The target is prefoldin subunit alpha, from Archaea, and its sequence is: MEEKNQDQEKYLQLQILTQQIQYYQENIQVIEQNQIELQNLKNSLDEFKKIEKNKKILVPLGQNIFSKATLENSEDVIMGVGSSILIKKTLEEAKESIKKQEEELNVVFKQLQEEMQKTYSKFEELQKDS
The binder is a nanobody, numbered like the target by simple position along the chain, and it starts as: QVQLQESGGGLVQPGGSLRLSCAASGFTALILSMRWYRQAPGEEREFVAFIDRYDGSTNYADSVKGRFTISRDNGKNTLYLQMNSLKPEDTAVYFCVAEGRRGTESWGQGTQVTVSS

Co-folded model of the target and the binder:
């Protein structure tokens, strides 16, 4: 068997492994951004429940322009789940949904880290072999 | 990052039933909800049914309420639409849609449902 053919196959395998590592890194970053957004949402819901019934608030219209509004209560929220679909949830239901989302993201985060580490180990082993 | 593949369409007589399936693959952990839309020839796309991925709450268009049922499997990777008491007006291409955070949407290619004698 020619040594050049084995070197070419080794090079192709290293390229595949590099692409897999990059894929995992990119998806880990997406997961981390979603985890941050969920934490910010949890904090916002905690602050929202402190707002008094019928409190006057400012609603942003964009470009530092606001409208006045009166908050009916802070016992529930309306969640948009599609461009035309609005679902009413209590704060407890919203927090439980966020908790389930966090748990799933954490599982996926750990799985991606494990797969990336395995792929990196294969890369290192292939570089040593020969 | 999410791919959707519909199946289960076909030709059926009025009053009949069909069950549509939509398999989600790829990075499905970011999906928050799934929906069915339909589009008849020469018309705009029309909402049919919705299901929240995490709490299972559903919503239906008035035109299908009581006749169609949206559901999902335990893994939340497959969406179903059970269509009963089908009418000629239900003839359309049915699309599966997944929505993630920030309003991102993934659409399937659609499956044809034809209700005719």
């Amino acid at each position: 068997m020619e040594e050049k053919n084995q070197d070419q196959e080794k090079y192709l395998q290293l390229q595949i492994l590099t692409q897999q590592i990059q894929y995992y890194q990119e998806n880990i970053q997406v997961i981390e951004q979603n985890q941050i957004e969920l934490q910010n949402l949890k904090n916002s819901l905690d602050e929202f429940k402190k707002i008094e019934k019928n409190k006057k608030i400012l609603v942003p219209l964009g470009q530092n322009i606001f409208s006045k509004a009166t908050l009916e209560n802070s016992e529930d929220v309306i969640m948009g789940v599609g461009s035309s679909i609005l679902i009413k949830k209590t704060l407890e239901e919203a927090k439980e949904s966020i908790k389930k989302q966090e748990e799933e993201l954490n599982v996926v985060f750990k799985q991606l880290q494990e797969e990336m580490q395995k792929t990196y180990s294969k890369f290192e082993e292939l570089q040593k072999d020969s | 990052q999410v791919q959707l593949q519909e199946s289960g369409g076909g030709l059926v007589q009025p009053g009949g039933s069909l069950r549509l399936s939509c398999a989600a693959s790829g990075f499905t952990a970011l999906i928050l909800s799934m929906r069915w839309y339909r589009q008849a020839p020469g018309e705009e796309r029309e909402f049919v049914a919705f299901i929240d991925r995490y709490d299972g709450s559903t919503n239906y268009a008035d035109s299908v309420k009581g006749r169609f049922t949206i559901s999902r499997d335990n893994g939340k990777n497959t969406l179903y639409l059970q269509m009963n008491s089908l009418k000629p007006e239900d003839t359309a291409v049915y699309f599966c849609v997944a929505e993630g955070r920030r309003g991102t949407e993934s659409w399937g290619q659609g499956t044809q449902v034809t209700v005719s004698s």
Every structure here is a computed model and every effect on binding a computed estimate; nothing has been tested in the laboratory.

Phe27 sits in the binder's first loop, where its ring lies against the target's helical residues Asn27, Ile31, Val108 and Leu112. Explain whether the Phe27Leu swap gains or loses affinity for the target compared with the starting design, which is the first incumbent.

It is predicted to gain affinity, and by a large margin, so Leu27 is carried forward. The new side chain keeps only the contact with the target's Asn27. Nearby, the binder's Leu30 now meets Val30 and its Arg102 rests on Glu37, while Glu99 gives up a hydrogen bond to the backbone of Gly82. A smaller side chain may simply fit better here, but the contacts alone don't account for so large a gain.

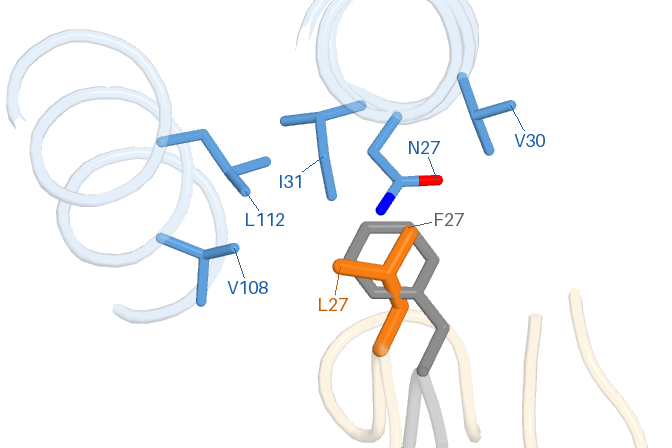
Close-up of Phe27Leu, with the old side chain in gray, the new one in orange and the target's Asn27, Val30, Ile31, Val108 and Leu112 in blue. Only one of the repeated predictions is pictured each time, with dashes for its possible hydrogen bonds; some don't hold up in repeat predictions, and the text doesn't count them.

Phe50, in the binder's second loop, presses against Val81 and Ile87 on the target's strands. I would appreciate it if you could let me know whether the Phe50Trp swap tends to improve or spoil binding to the target.

The prediction is that it improves binding, plainly though not dramatically, and Trp50 joins the incumbent. It keeps both of the old contacts and adds Met79. The likely reason is size: the broader aromatic surface covers more of a greasy patch on the strands.

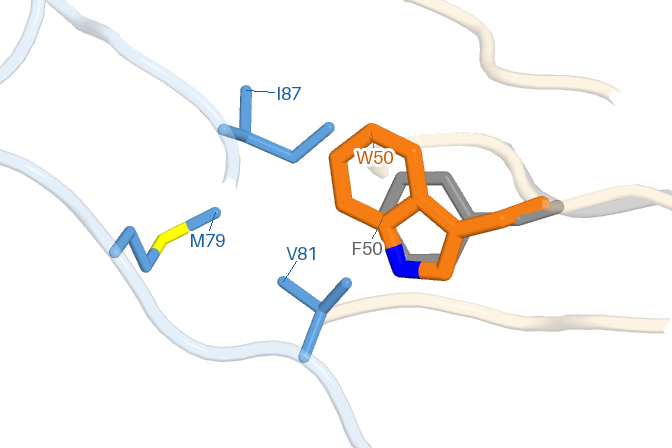
Close-up of Phe50Trp beside the target's Met79, Val81 and Ile87.

Leu30, in the first loop, nestles against the target's Val30 and Asn34. Any binding penalty from a Leu30Phe swap?

Yes, a heavy one is predicted, and the incumbent keeps Leu30. Phe30 still reaches Val30 and Asn34 and even adds Ile31 and Leu105, while the binder's Asn59 loses its contact with Ile85. More contacts go with a much poorer prediction, so the contact list doesn't explain the result. The bulkier ring may be costly to accommodate, but that is only an inference.

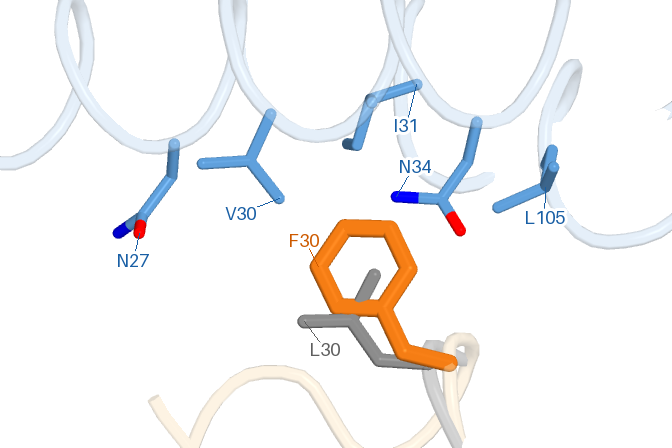
Close-up of Leu30Phe, with the target's Asn27, Val30, Ile31, Asn34 and Leu105.

Tyr54, in the second loop, lies over the target's Lys100 and Gln101 and hydrogen-bonds to Glu104. How should the Tyr54Thr design be ranked against the incumbent in binding the target?

Far below it, according to the model, so Tyr54 stays. Thr54 hydrogen-bonds to Ser97 and touches Gln101, but the contact with Lys100 and the hydrogen bond to Glu104 are gone. Asn59 also drops its contact with Ile85. Threonine is probably too small to replace what the large, polar-tipped ring of tyrosine provides.

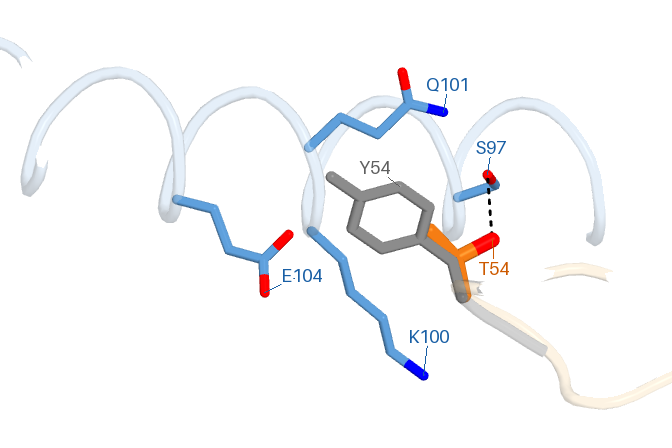
Close-up of Tyr54Thr, with the target's Ser97, Lys100, Gln101 and Glu104.

The incumbent's Leu27 now touches the target's Asn27 and Val30. Can a Leu27Pro design out-bind the incumbent?

No, it is predicted to fall far short, and Leu27 remains. Pro27 makes no lasting contact with the target. The binder's Ala29 loses Val108 and Asn59 loses Ile85, although Tyr54 picks up Ser97 and a hydrogen bond from its own backbone to Lys100. The simplest reading is that proline's short, rigid ring gives up leucine's greasy contact with the helix.

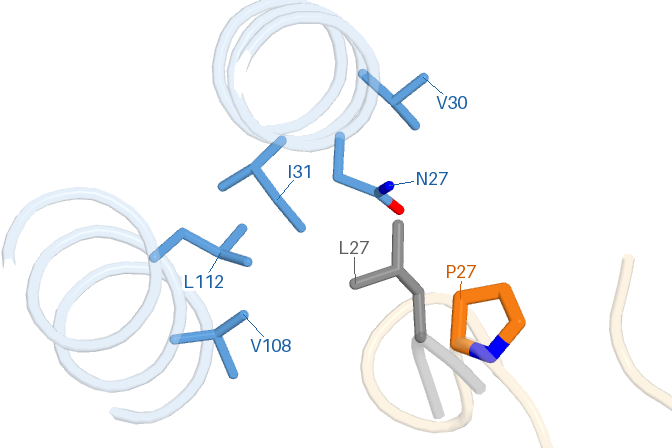
Close-up of Leu27Pro, with the target's Asn27, Val30, Ile31, Val108 and Leu112.

Back at Tyr54, the incumbent's ring still covers Lys100 and Gln101 and bonds to Glu104. Explain whether the Tyr54Asn swap gains or loses affinity compared with the incumbent.

It is expected to lose affinity, again by a large margin, and the swap is dropped. Asn54 makes only faint contact with Ser97, Lys100 and Gln101, and the hydrogen bond to Glu104 disappears. Arg35 of the binder gains a hydrogen bond to the backbone of Val81, yet the prediction remains poor. Asparagine is polar but small, and it probably can't cover the surface that tyrosine does.

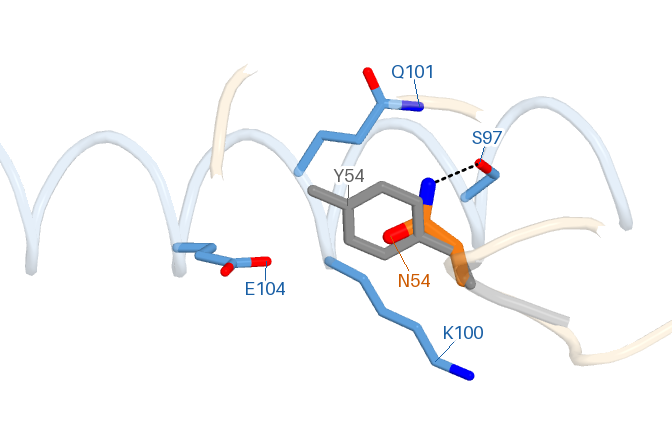
Close-up of Tyr54Asn, with the target's Ser97, Lys100, Gln101 and Glu104.

Two swaps come together in the next design. Leu32, in the first loop, touches the target's Gln101, while Thr104, in the third loop, has no steady contact. I would appreciate it if you could let me know whether Leu32Ile with Thr104Arg tends to improve or spoil binding.

Together they are predicted to improve it, and both are carried forward. Ile32 now only grazes Gln101, but Arg104 forms a salt bridge with Glu37, taking over from the binder's Arg102, which loses its own. Arg35 gains contact with Val81, while Tyr37 loses a hydrogen bond to Ser83 and Asn59 its contact with Ile85. The opposite charges of Arg104 and Glu37 offer a plausible reason, but neither swap is tested alone, so the credit can't be divided.

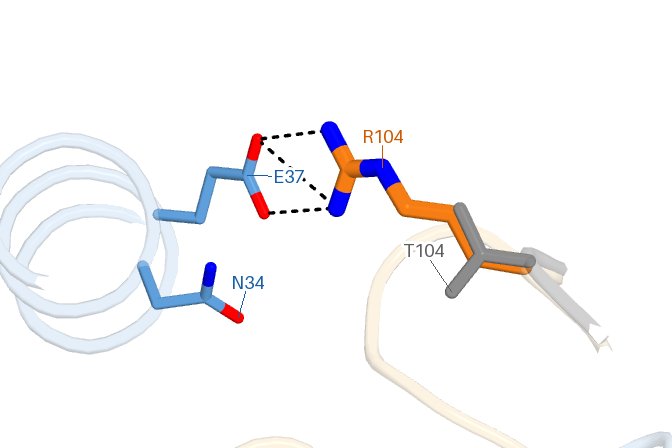
Close-up of Thr104Arg, with the target's Asn34 and Glu37.

Another pair follows: Tyr54Leu, which removes the ring over Lys100 and Gln101 and its bond to Glu104, and Arg102Tyr, which replaces a third-loop side chain resting on Glu37. Any binding penalty from the two together?

Yes, a large one is predicted, and the incumbent is unchanged. The model doesn't settle on a reliable placement for this design, so there are no new contacts to interpret. Leucine can't make a side-chain hydrogen bond to Glu104, which may contribute, but the two swaps can't be separated.

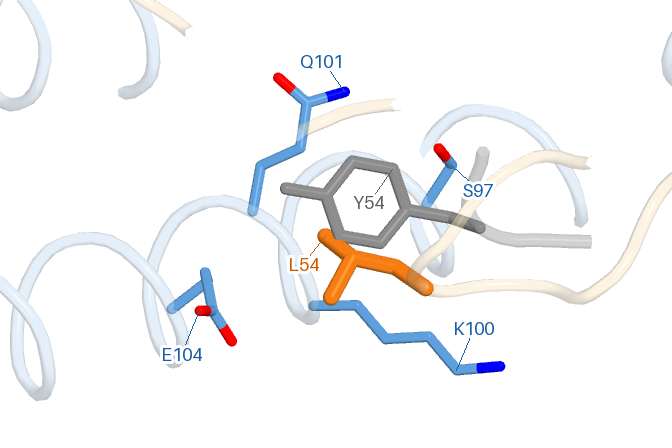
Close-up of Tyr54Leu, with the target's Ser97, Lys100, Gln101 and Glu104.

Arg101, in the third loop, hydrogen-bonds to the target's Asn34 and Gln101 and also lies against Asn34. How should the Arg101Leu design be ranked against the incumbent?

Below it, the model suggests, by a plain but not extreme margin, so Arg101 stays. Leu101 touches Asn34, Glu37 and Leu38 but loses both hydrogen bonds. Elsewhere the binder gains hydrogen bonds from Ala29's backbone to Gln101, from Arg35 to the backbone of Val81 and from Tyr37 to Ser83, while Trp50 lets go of Met79. A greasy side chain is probably a poor trade among such polar neighbors.

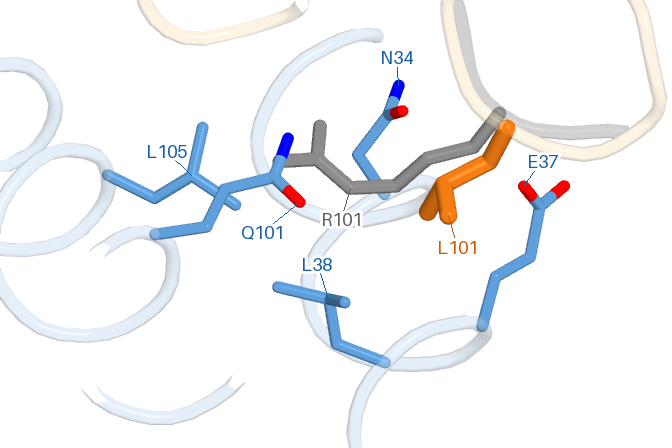
Close-up of Arg101Leu, with the target's Asn34, Glu37, Leu38, Gln101 and Leu105.

Leu30 of the binder touches Val30 and Asn34, and Asp55, in the second loop, forms a salt bridge with the target's Lys89. Can a design with both Leu30Arg and Asp55Asn out-bind the incumbent?

No, it is predicted to fall far short, and neither swap is kept. The modelled placement is too uncertain to read contacts from. What is certain is the chemistry: one swap puts a charge where a greasy side chain was, and the other removes the negative charge facing Lys89. Either could hurt, and the pair doesn't show which does.

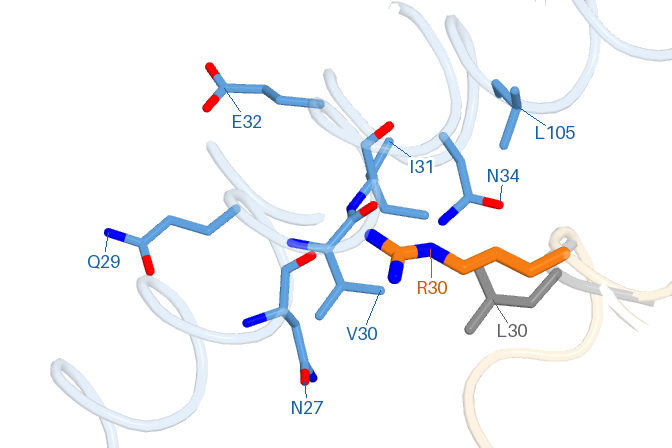
Close-up of Leu30Arg, laid onto the earlier design's pose, with the target's Asn27, Gln29, Val30, Ile31, Glu32, Asn34 and Leu105.

Ser57, in the second loop, hydrogen-bonds to the target's Lys89. Explain whether the Ser57Thr swap gains or loses affinity compared with the incumbent.

Neither; predicted affinity is about the same, and the incumbent keeps Ser57. Thr57 makes the same hydrogen bond to Lys89. Both side chains carry a hydroxyl group, which probably explains why the change matters so little.

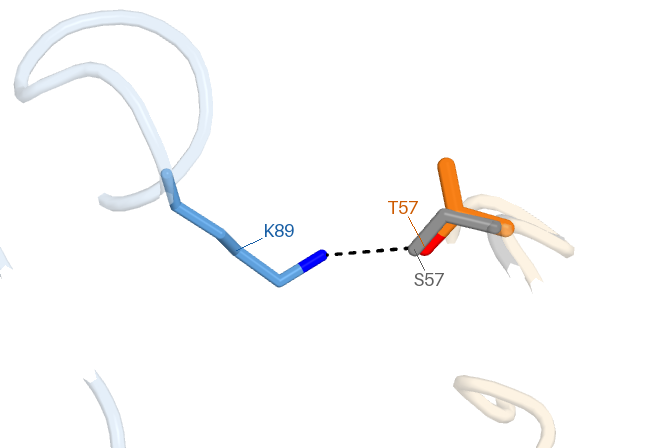
Close-up of Ser57Thr beside the target's Lys89.

Ser57 is swapped again, this time for arginine, along with Glu99Tyr in the third loop, where Glu99 touches the target's Val81. I would appreciate it if you could let me know whether Ser57Arg with Glu99Tyr tends to improve or spoil binding.

The pair is predicted to spoil it badly, and both swaps are dropped. Arg57 forms a salt bridge with Glu93 and a hydrogen bond to the backbone of Lys88, but it also crowds Lys89, a like charge. Tyr99 shifts to Gly82. Arg35, Trp50 and Asn59 lose contacts with Val81, Met79 and Ile87 respectively, while Arg101 gains Leu38 and Arg102 a salt bridge with Glu37. Repulsion from Lys89 is a reasonable suspect, though the share of each swap is unknown.

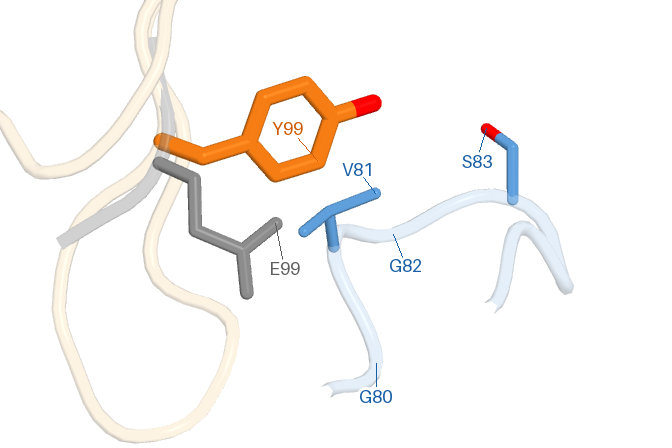
Close-up of Glu99Tyr, with the target's Gly80, Val81, Gly82 and Ser83.

Leu27 in the incumbent now rests on the target's Asn27, Val30 and Ile31. Any binding penalty from Leu27Phe, which restores the starting residue?

Yes, a large one is predicted, so Leu27 holds its place. Phe27 touches Asn27, Ile31 and Leu112 but not Val30. The binder's Leu30 loses Val30 too, Arg35 loses Val81, and the salt bridge to Glu37 passes from Arg104 to Arg102. This agrees with the earlier change in the other direction, and the extra bulk of phenylalanine again seems the likeliest cause.

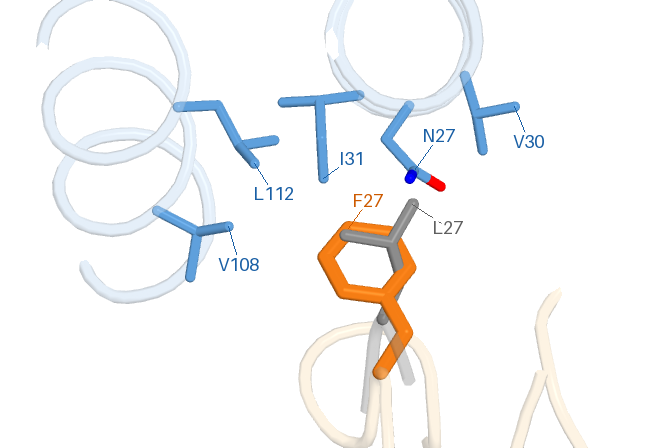
Close-up of Leu27Phe, with the target's Asn27, Val30, Ile31, Val108 and Leu112.

Arg35, in the first loop, touches the target's Val81, and Tyr54 keeps its contacts with Lys100, Gln101 and Glu104. How should a design with both Arg35Asn and Tyr54Gln be ranked against the incumbent?

Far below it, by the model's estimate, and neither swap is kept. Asn35 has only a slight hold on Val81. Gln54 touches Ser97 and Gln101 but loses Lys100 and the hydrogen bond to Glu104. Glutamine is polar but lacks an aromatic ring, which may matter here, although the two swaps aren't separated.

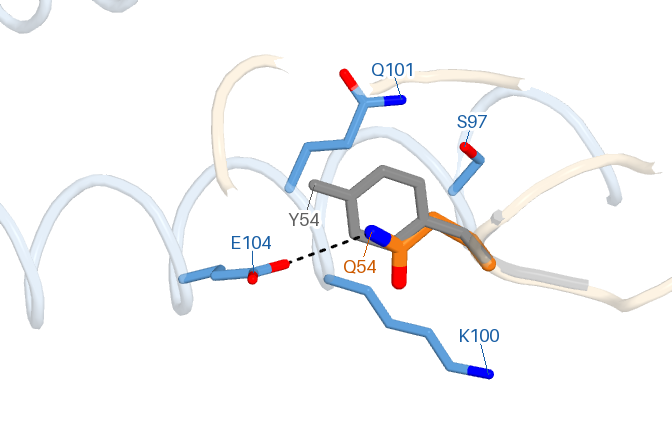
Close-up of Tyr54Gln, with the target's Ser97, Lys100, Gln101 and Glu104.

Ala29, a small first-loop residue, sits against the target's Glu104 and Val108. Can an Ala29Phe design out-bind the incumbent?

No, it is predicted to fall plainly short, and Ala29 stays. Phe29 reaches Ile31, Leu105 and Val108, but Leu27 loses Ile31 and Leu30 loses Asn34. The salt bridge to Glu37 moves from Arg104 to Arg102, and Tyr54's backbone gains a hydrogen bond to Lys100. The large ring probably displaces its neighbors in the loop.

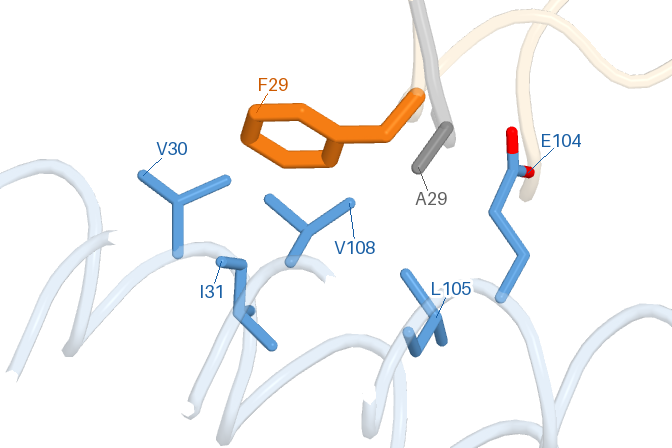
Close-up of Ala29Phe, with the target's Val30, Ile31, Glu104, Leu105 and Val108.

The best design of the run carries Phe27Leu, Phe50Trp, Leu32Ile and Thr104Arg, and it is predicted to bind far better than the start: QVQLQESGGGLVQPGGSLRLSCAASGLTALIISMRWYRQAPGEEREFVAWIDRYDGSTNYADSVKGRFTISRDNGKNTLYLQMNSLKPEDTAVYFCVAEGRRGRESWGQGTQVTVSS

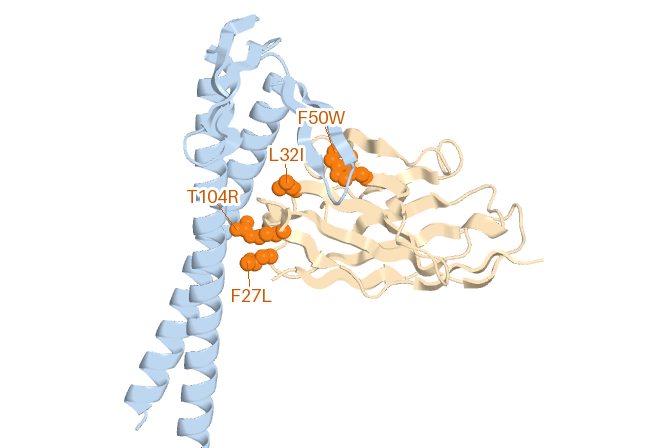
The whole complex, with the target in pale blue, the binder in pale orange and the side chains that differ from the start as orange spheres.

What does this target want from a binder? Along its helices, the predictions favor a first loop with modest, greasy side chains: leucine at 27, where phenylalanine and proline both do far worse, leucine at 30 rather than phenylalanine, and small alanine at 29. On the strands, they favor a broad aromatic at 50, with tryptophan ahead of phenylalanine.

Position 54 wants tyrosine, which combines a ring over Lys100 and Gln101 with a hydrogen bond to Glu104. Threonine and asparagine each do far worse alone, and leucine and glutamine do so in pairs. Arginine at 101 is favored over leucine for its hydrogen bonds to Asn34 and Gln101. Arginine at 104 suits acidic Glu37, though its benefit is seen only alongside isoleucine at 32.

Around Lys89, a small hydroxyl side chain serves well at 57, and the salt bridges from Asp52 and Asp55 look worth keeping, as does the one from Arg53 to Glu104, though none of the three is tested alone. The main things to avoid are extra bulk in the first loop, loss of the tyrosine at 54 and, more tentatively, positive charge near Lys89.